# Minibinder swaps against a phospholipid transport protein

The target is the phospholipid transport system transporter-binding protein from Nitrosomonas halophila.

Target sequence: MTDGLENSVSVADDQLIVDGPILFENVMRVMQAGVVRIGGRRLEVDFTHVTEVDSSAVSMLLEWLRTAQAKGCQLRLVNLPENLRSLIKLYDVVDLLPLDDRNPS

Starting binder: SPFFEEKKEIIKKYLPFIFDEFRKSGNRIDVLKVLEYIKKLAKDDEEREILVDILIVVFIFQDLPPDDLKDYFKEFIRRLDELFE

Computed backbone of the complex, before any changes:
């Protein structure tokens, strides 16, 4: 069943799945999609299918965190690709973001 | 370093704009609005990347007094220059 992923992320009980690259050219659309979802009690954002990122993705994560805190939404970020984790470390924001533990590398 | 001087000139050109948007938004950065302006104002990919870095730094430290933020931003740029050597 792929209809929930193609048409509505709300079908997947408090989950947003991000597909493809998160780059400056599309980051504004991805950011807004998450902001719309950060209205409930909690939201899990799954990055398993993210193919490429640049530093604009960090600005997206920070905006999602700010929005979630303002709305009392429990935000959880899972399966972040290694290059996104490296950018998060570069900007020294690891302690700000609700990241899951995972294996080093 | 030529890379550091070029980045400094771009930062000097656009940093007042980012702070002005910060003040207009009640001391909160409007990330989408700043990204939209970066898309319009940046002449190439290099300038765009620098402007996104500025946005992230201002976002992280938006609660600092302006003079303290300016000092932090200078140190951040110095560290970036070291990474590119």
């Amino acid at each position: 069943m792929t209809d929930g992923l193609e048409n509505s992320v709300s079908v997947a009980d408090d989950q947003l799945i991000v597909d493809g690259p998160i780059l400056f050219e599309n980051v504004m659309r991805v950011m807004q999609a998450g902001v719309v979802r950060i209205g409930g009690r909690r939201l899990e954002v799954d990055f398993t299918h993210v193919t490429e990122v640049d530093s604009s993705a960090v600005s997206m994560l920070l905006e999602w965190l700010r929005t979630a805190q303002a709305k009392g939404c429990q935000l959880r970020l899972v399966n972040l690709p290694e290059n996104l984790r490296s950018l998060i470390k570069l900007y020294d924001v690891v302690d700000l973001l609700p990241l899951d533990d995972r294996n080093p590398s | 370093s030529p890379f550091f001087e070029e980045k400094k000139e771009i930062i000097k050109k656009y940093l007042p704009f980012i702070f002005d948007e910060f003040r207009k938004s009640g001391n909160r950065i409007d990330v989408l609005k700043v990204l939209e302006y970066i898309k319009k104002l940046a002449k190439d990919d290099e300038e765009r990347e620098i402007l996104v870095d500025i946005l992230i730094v201002v976002f992280i430290f938006q609660d600092l007094p302006p003079d303290d933020l300016k000092d932090y931003f200078k140190e951040f740029i110095r560290r970036l220059d070291e990474l590119f050597e």

Every structure here is predicted, and each effect comes from a computed interface score, with nothing measured.

## Around target Leu62 and Arg66

Step 1 puts leucine in place of binder Phe59, and the modelled interaction gets much stronger. The ring in helix 3 rested on target Leu62 and Arg66. Leucine keeps both and adds target Ser59, while binder Leu55 also settles against that serine. A smaller hydrophobic group probably lets the helices sit more snugly. This design becomes the parent, the base for further swaps.

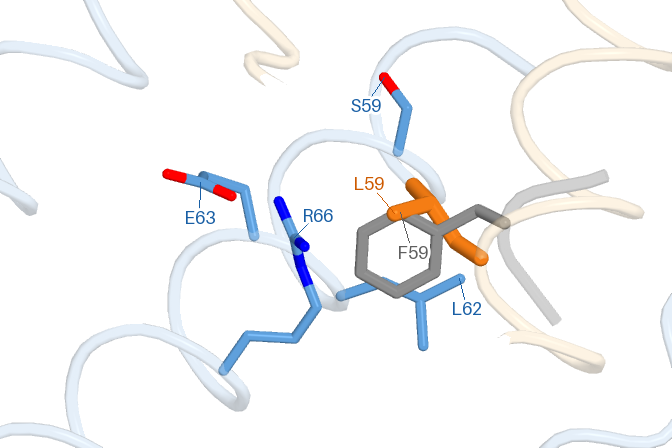
Leucine in place of binder Phe59, with the old side chain gray, the new one orange, and target Ser59, Leu62, Glu63 and Arg66 blue. Here and below, any dashes link polar atoms that lie close in one sampled model; only those that persist from model to model count as bonds in the text.

Step 2, threonine in place of binder Asp30, is expected to reduce affinity sharply. The aspartate sits in a loop with no lasting target partner, and threonine only grazes target Glu63. The contacts do not explain so large a loss. The parent keeps aspartate.

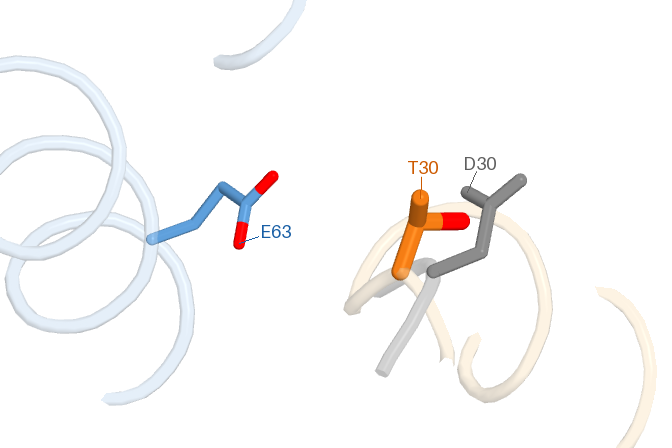
Threonine in place of binder Asp30, beside target Glu63.

Step 3 combines glutamate in place of binder Leu32, threonine in place of Asp53 and phenylalanine in place of Asp63. The result is superior by the score and becomes the parent.

Glu32, in helix 2, still lies on target Met28 and Met31 and adds a hydrogen bond to target Gln32. Thr53, in helix 3, keeps the hydrogen bond to target Tyr91 and also leans on that residue. Further along, Phe63 replaces an unengaged acid with a ring against target Leu62, Leu65, Arg66, Gln69 and Leu96. Covering those leucines looks useful, though the three swaps share the credit.

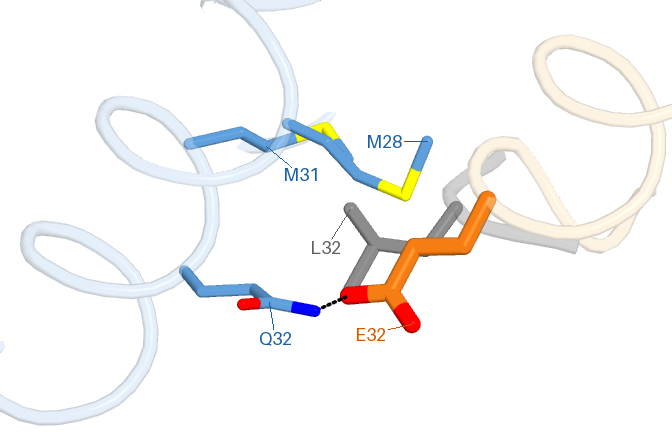
Glutamate in place of binder Leu32, with target Met28, Met31 and Gln32.

## The patch around target Phe24 and Ser55

Step 4 tries leucine in place of binder Val52, leaving predicted affinity about the same. Both side chains reach from helix 3 to target Phe24, Ser55 and Ser56, so the extra carbon finds no new partner. Valine stays.

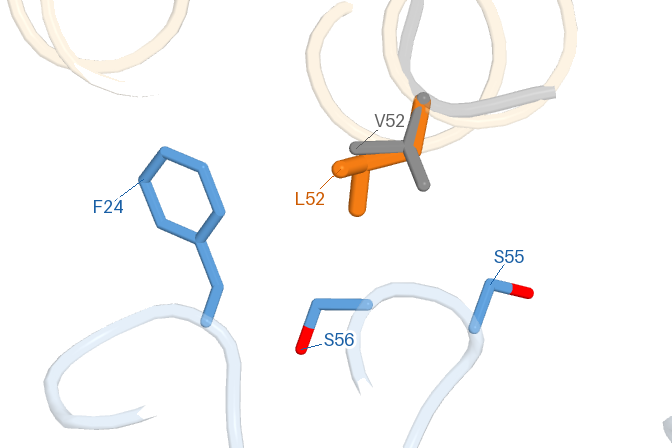
Leucine in place of binder Val52, with target Phe24, Ser55 and Ser56.

In step 5, with methionine in place of binder Leu35, valine in place of Glu36 and phenylalanine in place of Val52, the modelled interaction gets weaker. Met35, in helix 2, trades target Phe24 for Val27, Met28 and Met31, and Val36 meets target Met28 as glutamate did. Phe52 loses target Ser55. Its ring may be too bulky there, or position 35 may need to cover target Phe24. None of the three is kept.

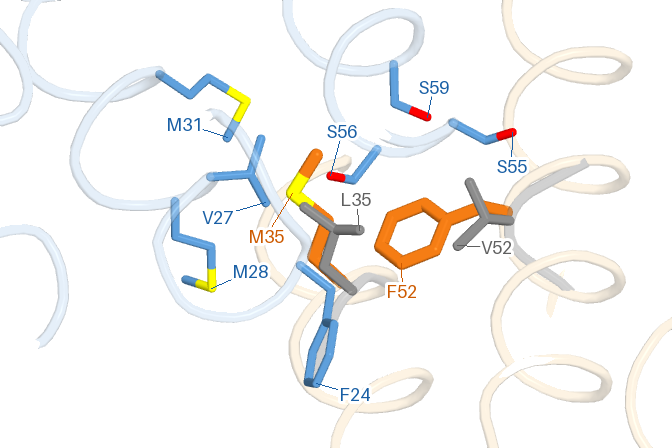
Methionine and phenylalanine in place of binder Leu35 and Val52, near target Phe24, Val27, Met28, Met31, Ser55 and Ser56.

Step 6 places leucine in place of binder Arg48, tryptophan in place of Ile56 and aspartate in place of Gln62, all in helix 3. It is far inferior by the score and is dropped. The model cannot settle on a placement, so the new contacts are unknown. In the parent, Arg48 lies on target Phe24, Gln62 brushes target Arg66, and Ile56 sits among target Ser55, Val58, Ser59 and Tyr91. Tryptophan plausibly overfills that central site.

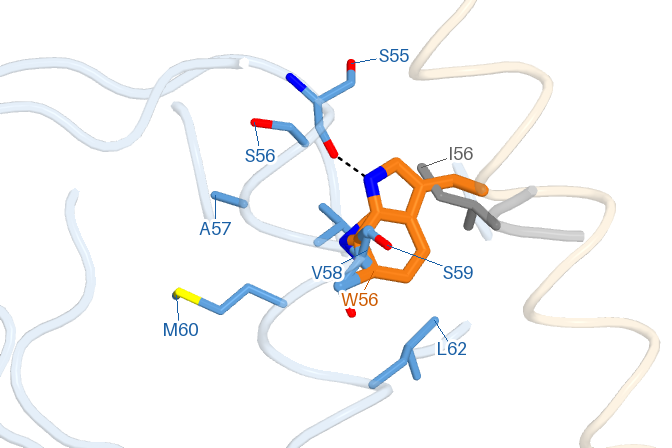
Tryptophan in place of binder Ile56, near target Ser55, Val58, Ser59 and Leu62.

Step 7 brings glutamine in place of binder Ile56, tyrosine in place of Gln62 and asparagine in place of Tyr72. A large drop in affinity is expected, and the parent stands. Again no reliable arrangement emerges. Binder Gln62 and Tyr72 only skimmed target Arg66 and Asp92, respectively, so suspicion falls on position 56, where a polar amide may be costly to bury.

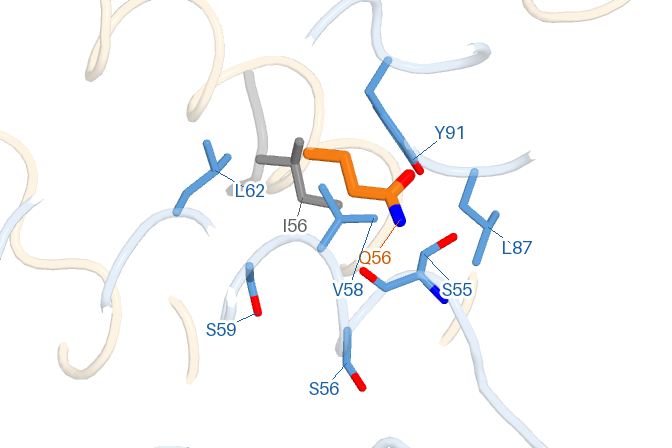
Glutamine in place of binder Ile56, overlaid on the parent's pose, near target Ser55, Val58, Ser59 and Tyr91.

## The rim, from target Gln32 to Asp92

With glutamine in place of binder Glu32 in step 8, the modelled interaction is essentially unchanged. The amide preserves the hydrogen bond to target Gln32 but no longer rests on target Met28 and Met31. The negative charge seems dispensable, though the parent keeps glutamate.

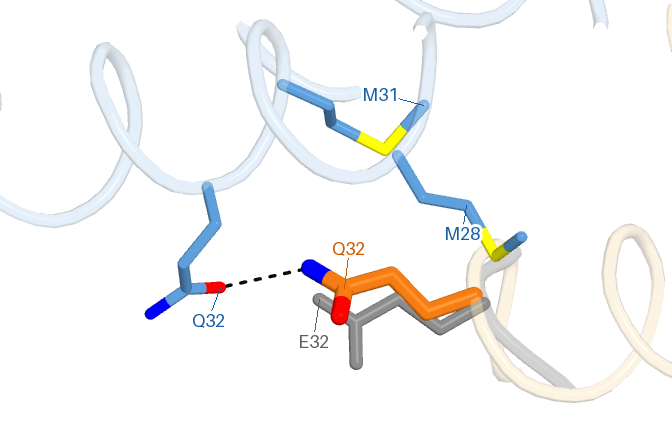
Glutamine in place of binder Glu32, with target Met28, Met31 and Gln32.

Step 9, histidine in place of binder Arg79 in helix 4, is inferior by the score. Arginine just reaches target Asp92, whereas histidine just reaches target Leu90. Such faint contacts explain little, but a long, positive side chain may suit the nearby acid better. Arginine is retained.

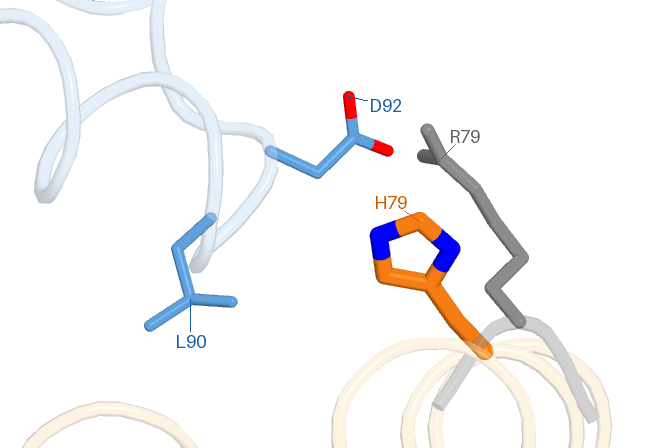
Histidine in place of binder Arg79, with target Leu90 and Asp92.

Phenylalanine in place of binder Leu55, step 10, has no clear effect on predicted affinity. Either side chain lies against target Ser59, which offers a ring little hydrophobic surface. Binder Ile60 picks up target Tyr91 without evident benefit, and leucine remains.

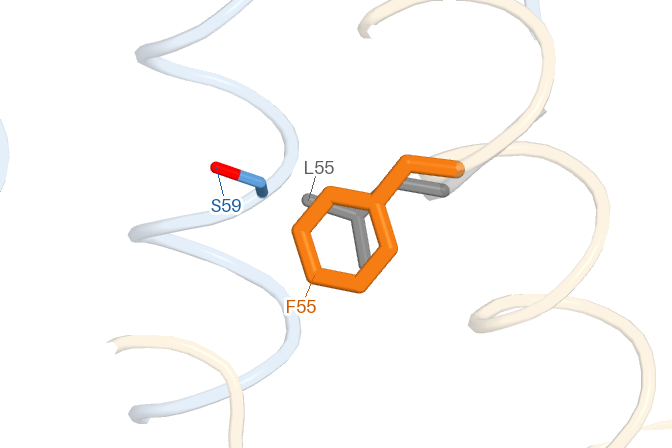
Phenylalanine in place of binder Leu55, beside target Ser59.

Step 11 has tyrosine in place of binder Thr53, glutamate in place of Gln62 and leucine in place of Arg79. It is expected to reduce affinity and is set aside. Tyr53 still touches target Tyr91 but loses the hydrogen bond, and Leu79 has no steady partner. Glu62 forms a salt bridge with target Arg66, yet exposed ion pairs compete with water, and this one may be worth less than what is lost.

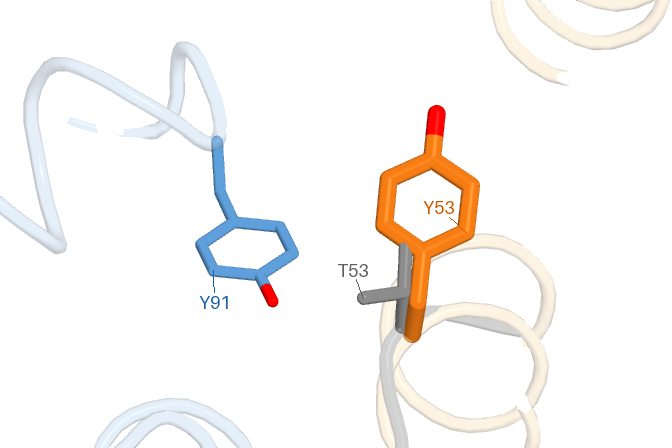
Tyrosine in place of binder Thr53, beside target Tyr91.

Step 12 uses histidine in place of both binder Glu32 and Glu49, plus leucine in place of Gln62. The modelled interaction gets much weaker, so the parent is unchanged. The glutamates made hydrogen bonds to target Gln32 and Ser55, respectively. His32 merely grazes target Met28, His49 skims target Ser55 and Tyr91, and Leu62 stays marginal to target Arg66. Losing both bonds with nothing in return could contribute.

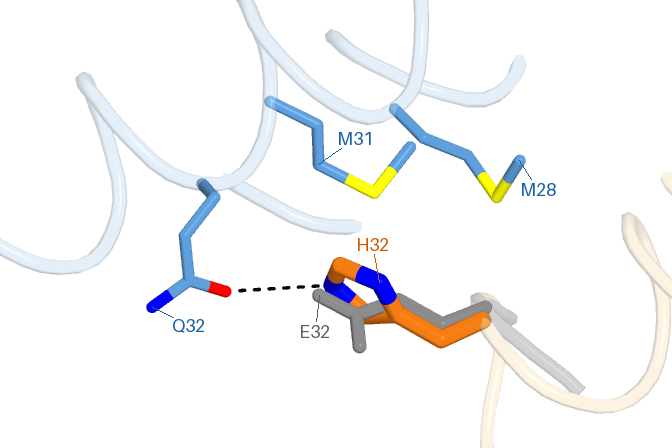
Histidine in place of binder Glu32, with target Met28, Met31 and Gln32.

## The face along binder helix 3 and its flanks

Step 13, with tyrosine in place of binder Arg48, leucine in place of Phe63 and alanine in place of Phe84, comes out inferior by the score. Tyr48 keeps target Phe24 and adds a hydrogen bond to target Asp54. Binder Leu63, however, falls short of target Gln69 and Leu96, which may outweigh that gain. Position 84, in helix 4, has no steady target contact either way. These swaps are discarded.

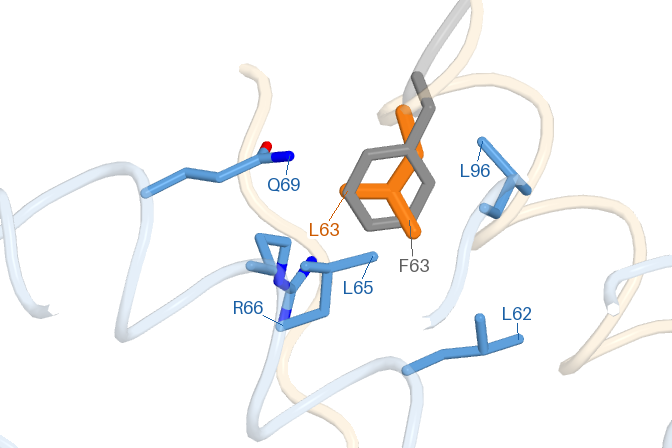
Leucine in place of binder Phe63, with target Leu62, Leu65, Arg66, Gln69 and Leu96.

Step 14 puts valine in place of binder Ile56 and is expected to enhance affinity. Valine keeps target Ser55, Val58, Ser59 and Tyr91, and binder Ile60 and Tyr72 now also meet that tyrosine. Removing one carbon may let the surfaces close up, even though binder Glu49 loses its hydrogen bond and Phe63 leaves target Gln69. This is the new parent.

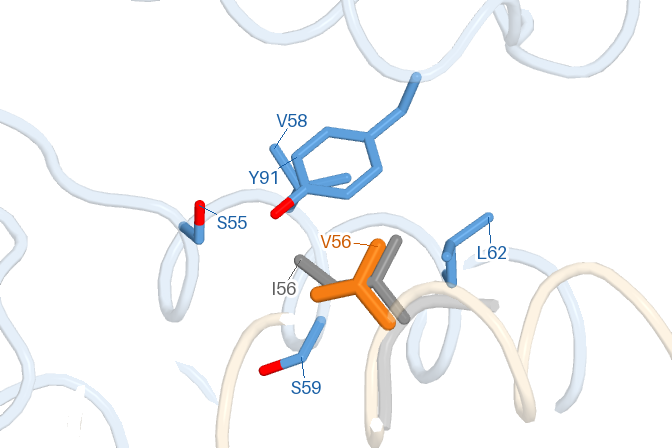
Valine in place of binder Ile56, with target Ser55, Val58, Ser59, Leu62 and Tyr91.

Step 15 sets phenylalanine in place of both binder Leu35 and Leu83, with tyrosine in place of Leu69. The modelled interaction gets stronger, and all three carry forward. Leu35 touched only target Phe24, while the ring also spans target Val27, Met28 and Ser56. In helix 4, Phe83 keeps target Leu90, and position 69 stays off the interface. Wider hydrophobic coverage is a plausible but unisolated cause, and the gain comes despite binder Glu32 losing its hydrogen bond.

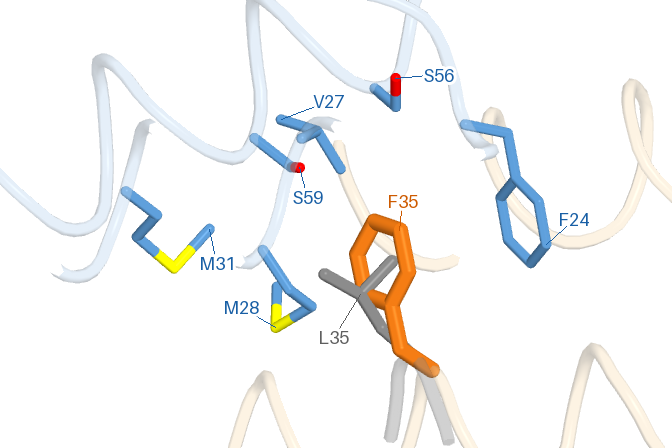
Phenylalanine in place of binder Leu35, near target Phe24, Val27, Met28 and Ser56.

Step 16 takes valine in place of binder Glu32 and leucine in place of both Phe63 and Phe76. By the score it is far inferior, and the parent stands. Val32 still meets target Met28, and binder Leu63 keeps the ring's four partners, though perhaps with less surface. Leu76, in helix 4, holds target Tyr91 but loses target Leu90, whose backbone also loses its hydrogen bond from binder Arg79. Shrinking two aromatics may leave the interface underfilled.

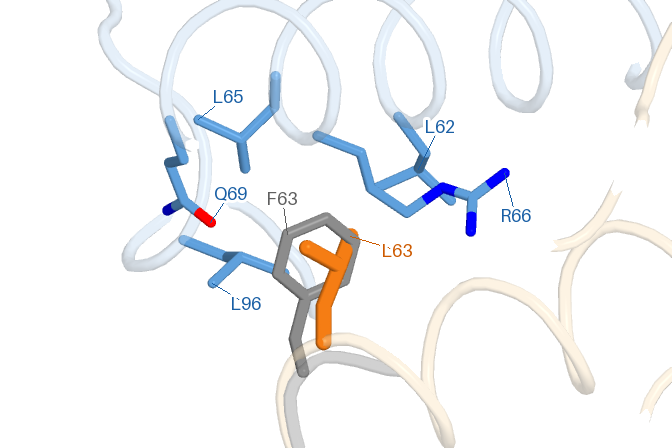
Leucine in place of binder Phe63, with target Leu62, Leu65, Arg66, Gln69 and Leu96.

For step 17, isoleucine in place of binder Phe35, threonine in place of Val56 and arginine in place of Val57 are expected to reduce affinity greatly. Ile35 gives up target Val27 and Ser56. Thr56 hydrogen bonds to target Ser59 but leaves target Ser55, and Arg57 presses on target Tyr91, which valine only brushed. Binder Tyr72 loses its hydrogen bond to that tyrosine's backbone. Added polarity in the core and thinner packing may both matter. Nothing is kept.

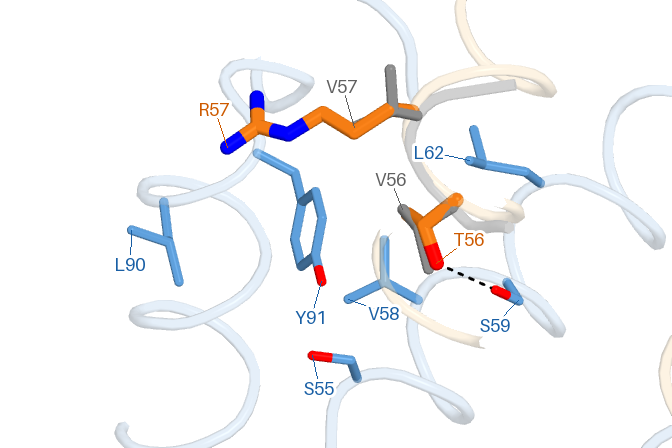
Threonine and arginine in place of binder Val56 and Val57, near target Ser55, Val58, Ser59 and Tyr91.

Step 18 returns to leucine in place of binder Val52, and the score again holds about level. Leucine keeps target Phe24 and Ser56 but loses Ser55, and small gains and losses elsewhere appear to cancel. The parent keeps valine.

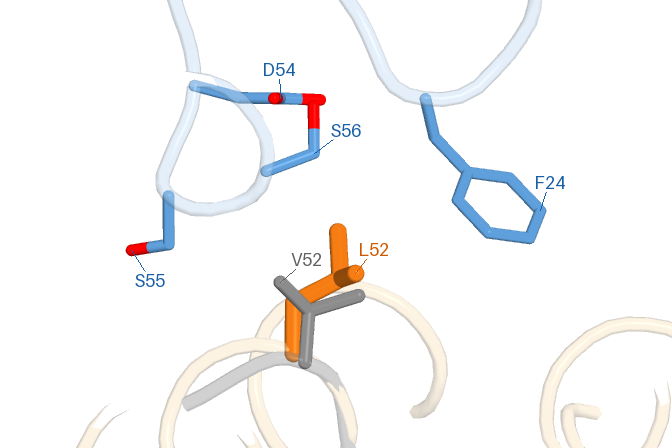
Leucine in place of binder Val52, with target Phe24, Asp54, Ser55 and Ser56.

In step 19, methionine in place of binder Phe63 makes the modelled interaction much weaker. It retains target Leu62, Leu65 and Arg66 but misses Leu96, and hydrogen bonds regained elsewhere do not compensate. This lone swap suggests that the site prefers a broad, rigid ring, consistent with both designs carrying leucine there. Phenylalanine stays.

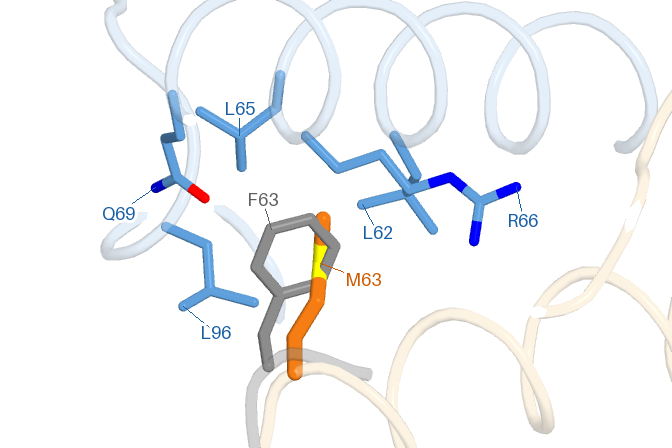
Methionine in place of binder Phe63, with target Leu62, Leu65, Arg66, Gln69 and Leu96.

## What the target asks of a binder

The best design comes from step 15 and is far superior to the start by the score, with a confidently predicted interface. It carries Glu32, Phe35, Thr53, Val56, Leu59, Phe63, Tyr69 and Phe83.

Final binder: SPFFEEKKEIIKKYLPFIFDEFRKSGNRIDVEKVFEYIKKLAKDDEEREILVTILVVVLIFQFLPPDDYKDYFKEFIRRLDEFFE

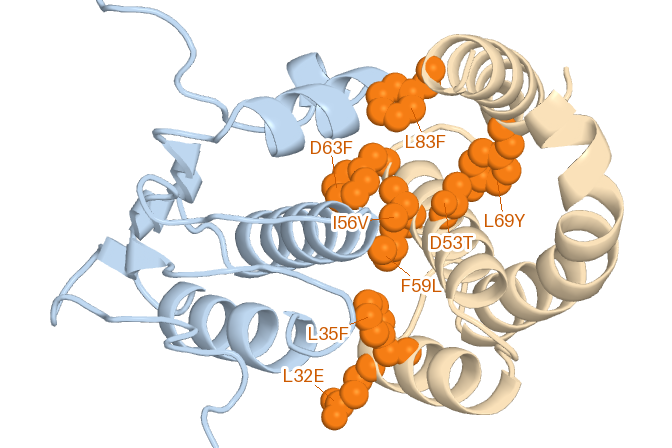
The whole final complex, with the target pale blue, the binder pale orange and side chains that differ from the start as orange spheres.

The predictions favor modest aliphatic side chains along the middle of binder helix 3: valine or leucine at 52, valine at 56 near target Val58 and Tyr91, and leucine at 59 against target Leu62. Around these they favor aromatics, most clearly Phe63 over target Leu62, Leu65 and Leu96. Binder Phe35 over target Phe24 and Met28, and Phe76 and Phe83 on target Leu90, have support only from combined swaps.

Polar anchors gather at one spot: binder Thr53 bonds to target Tyr91, Tyr72 to its backbone, and Arg79 to the backbone of target Leu90. Binder position 32 accepts glutamate or glutamine.

The predictions argue against replacing binder Phe63 with a slimmer side chain, Asp30 with threonine or Arg79 with histidine. Less directly, they disfavor bulky or polar residues at 56, and giving up hydrophobic packing for an extra hydrogen bond.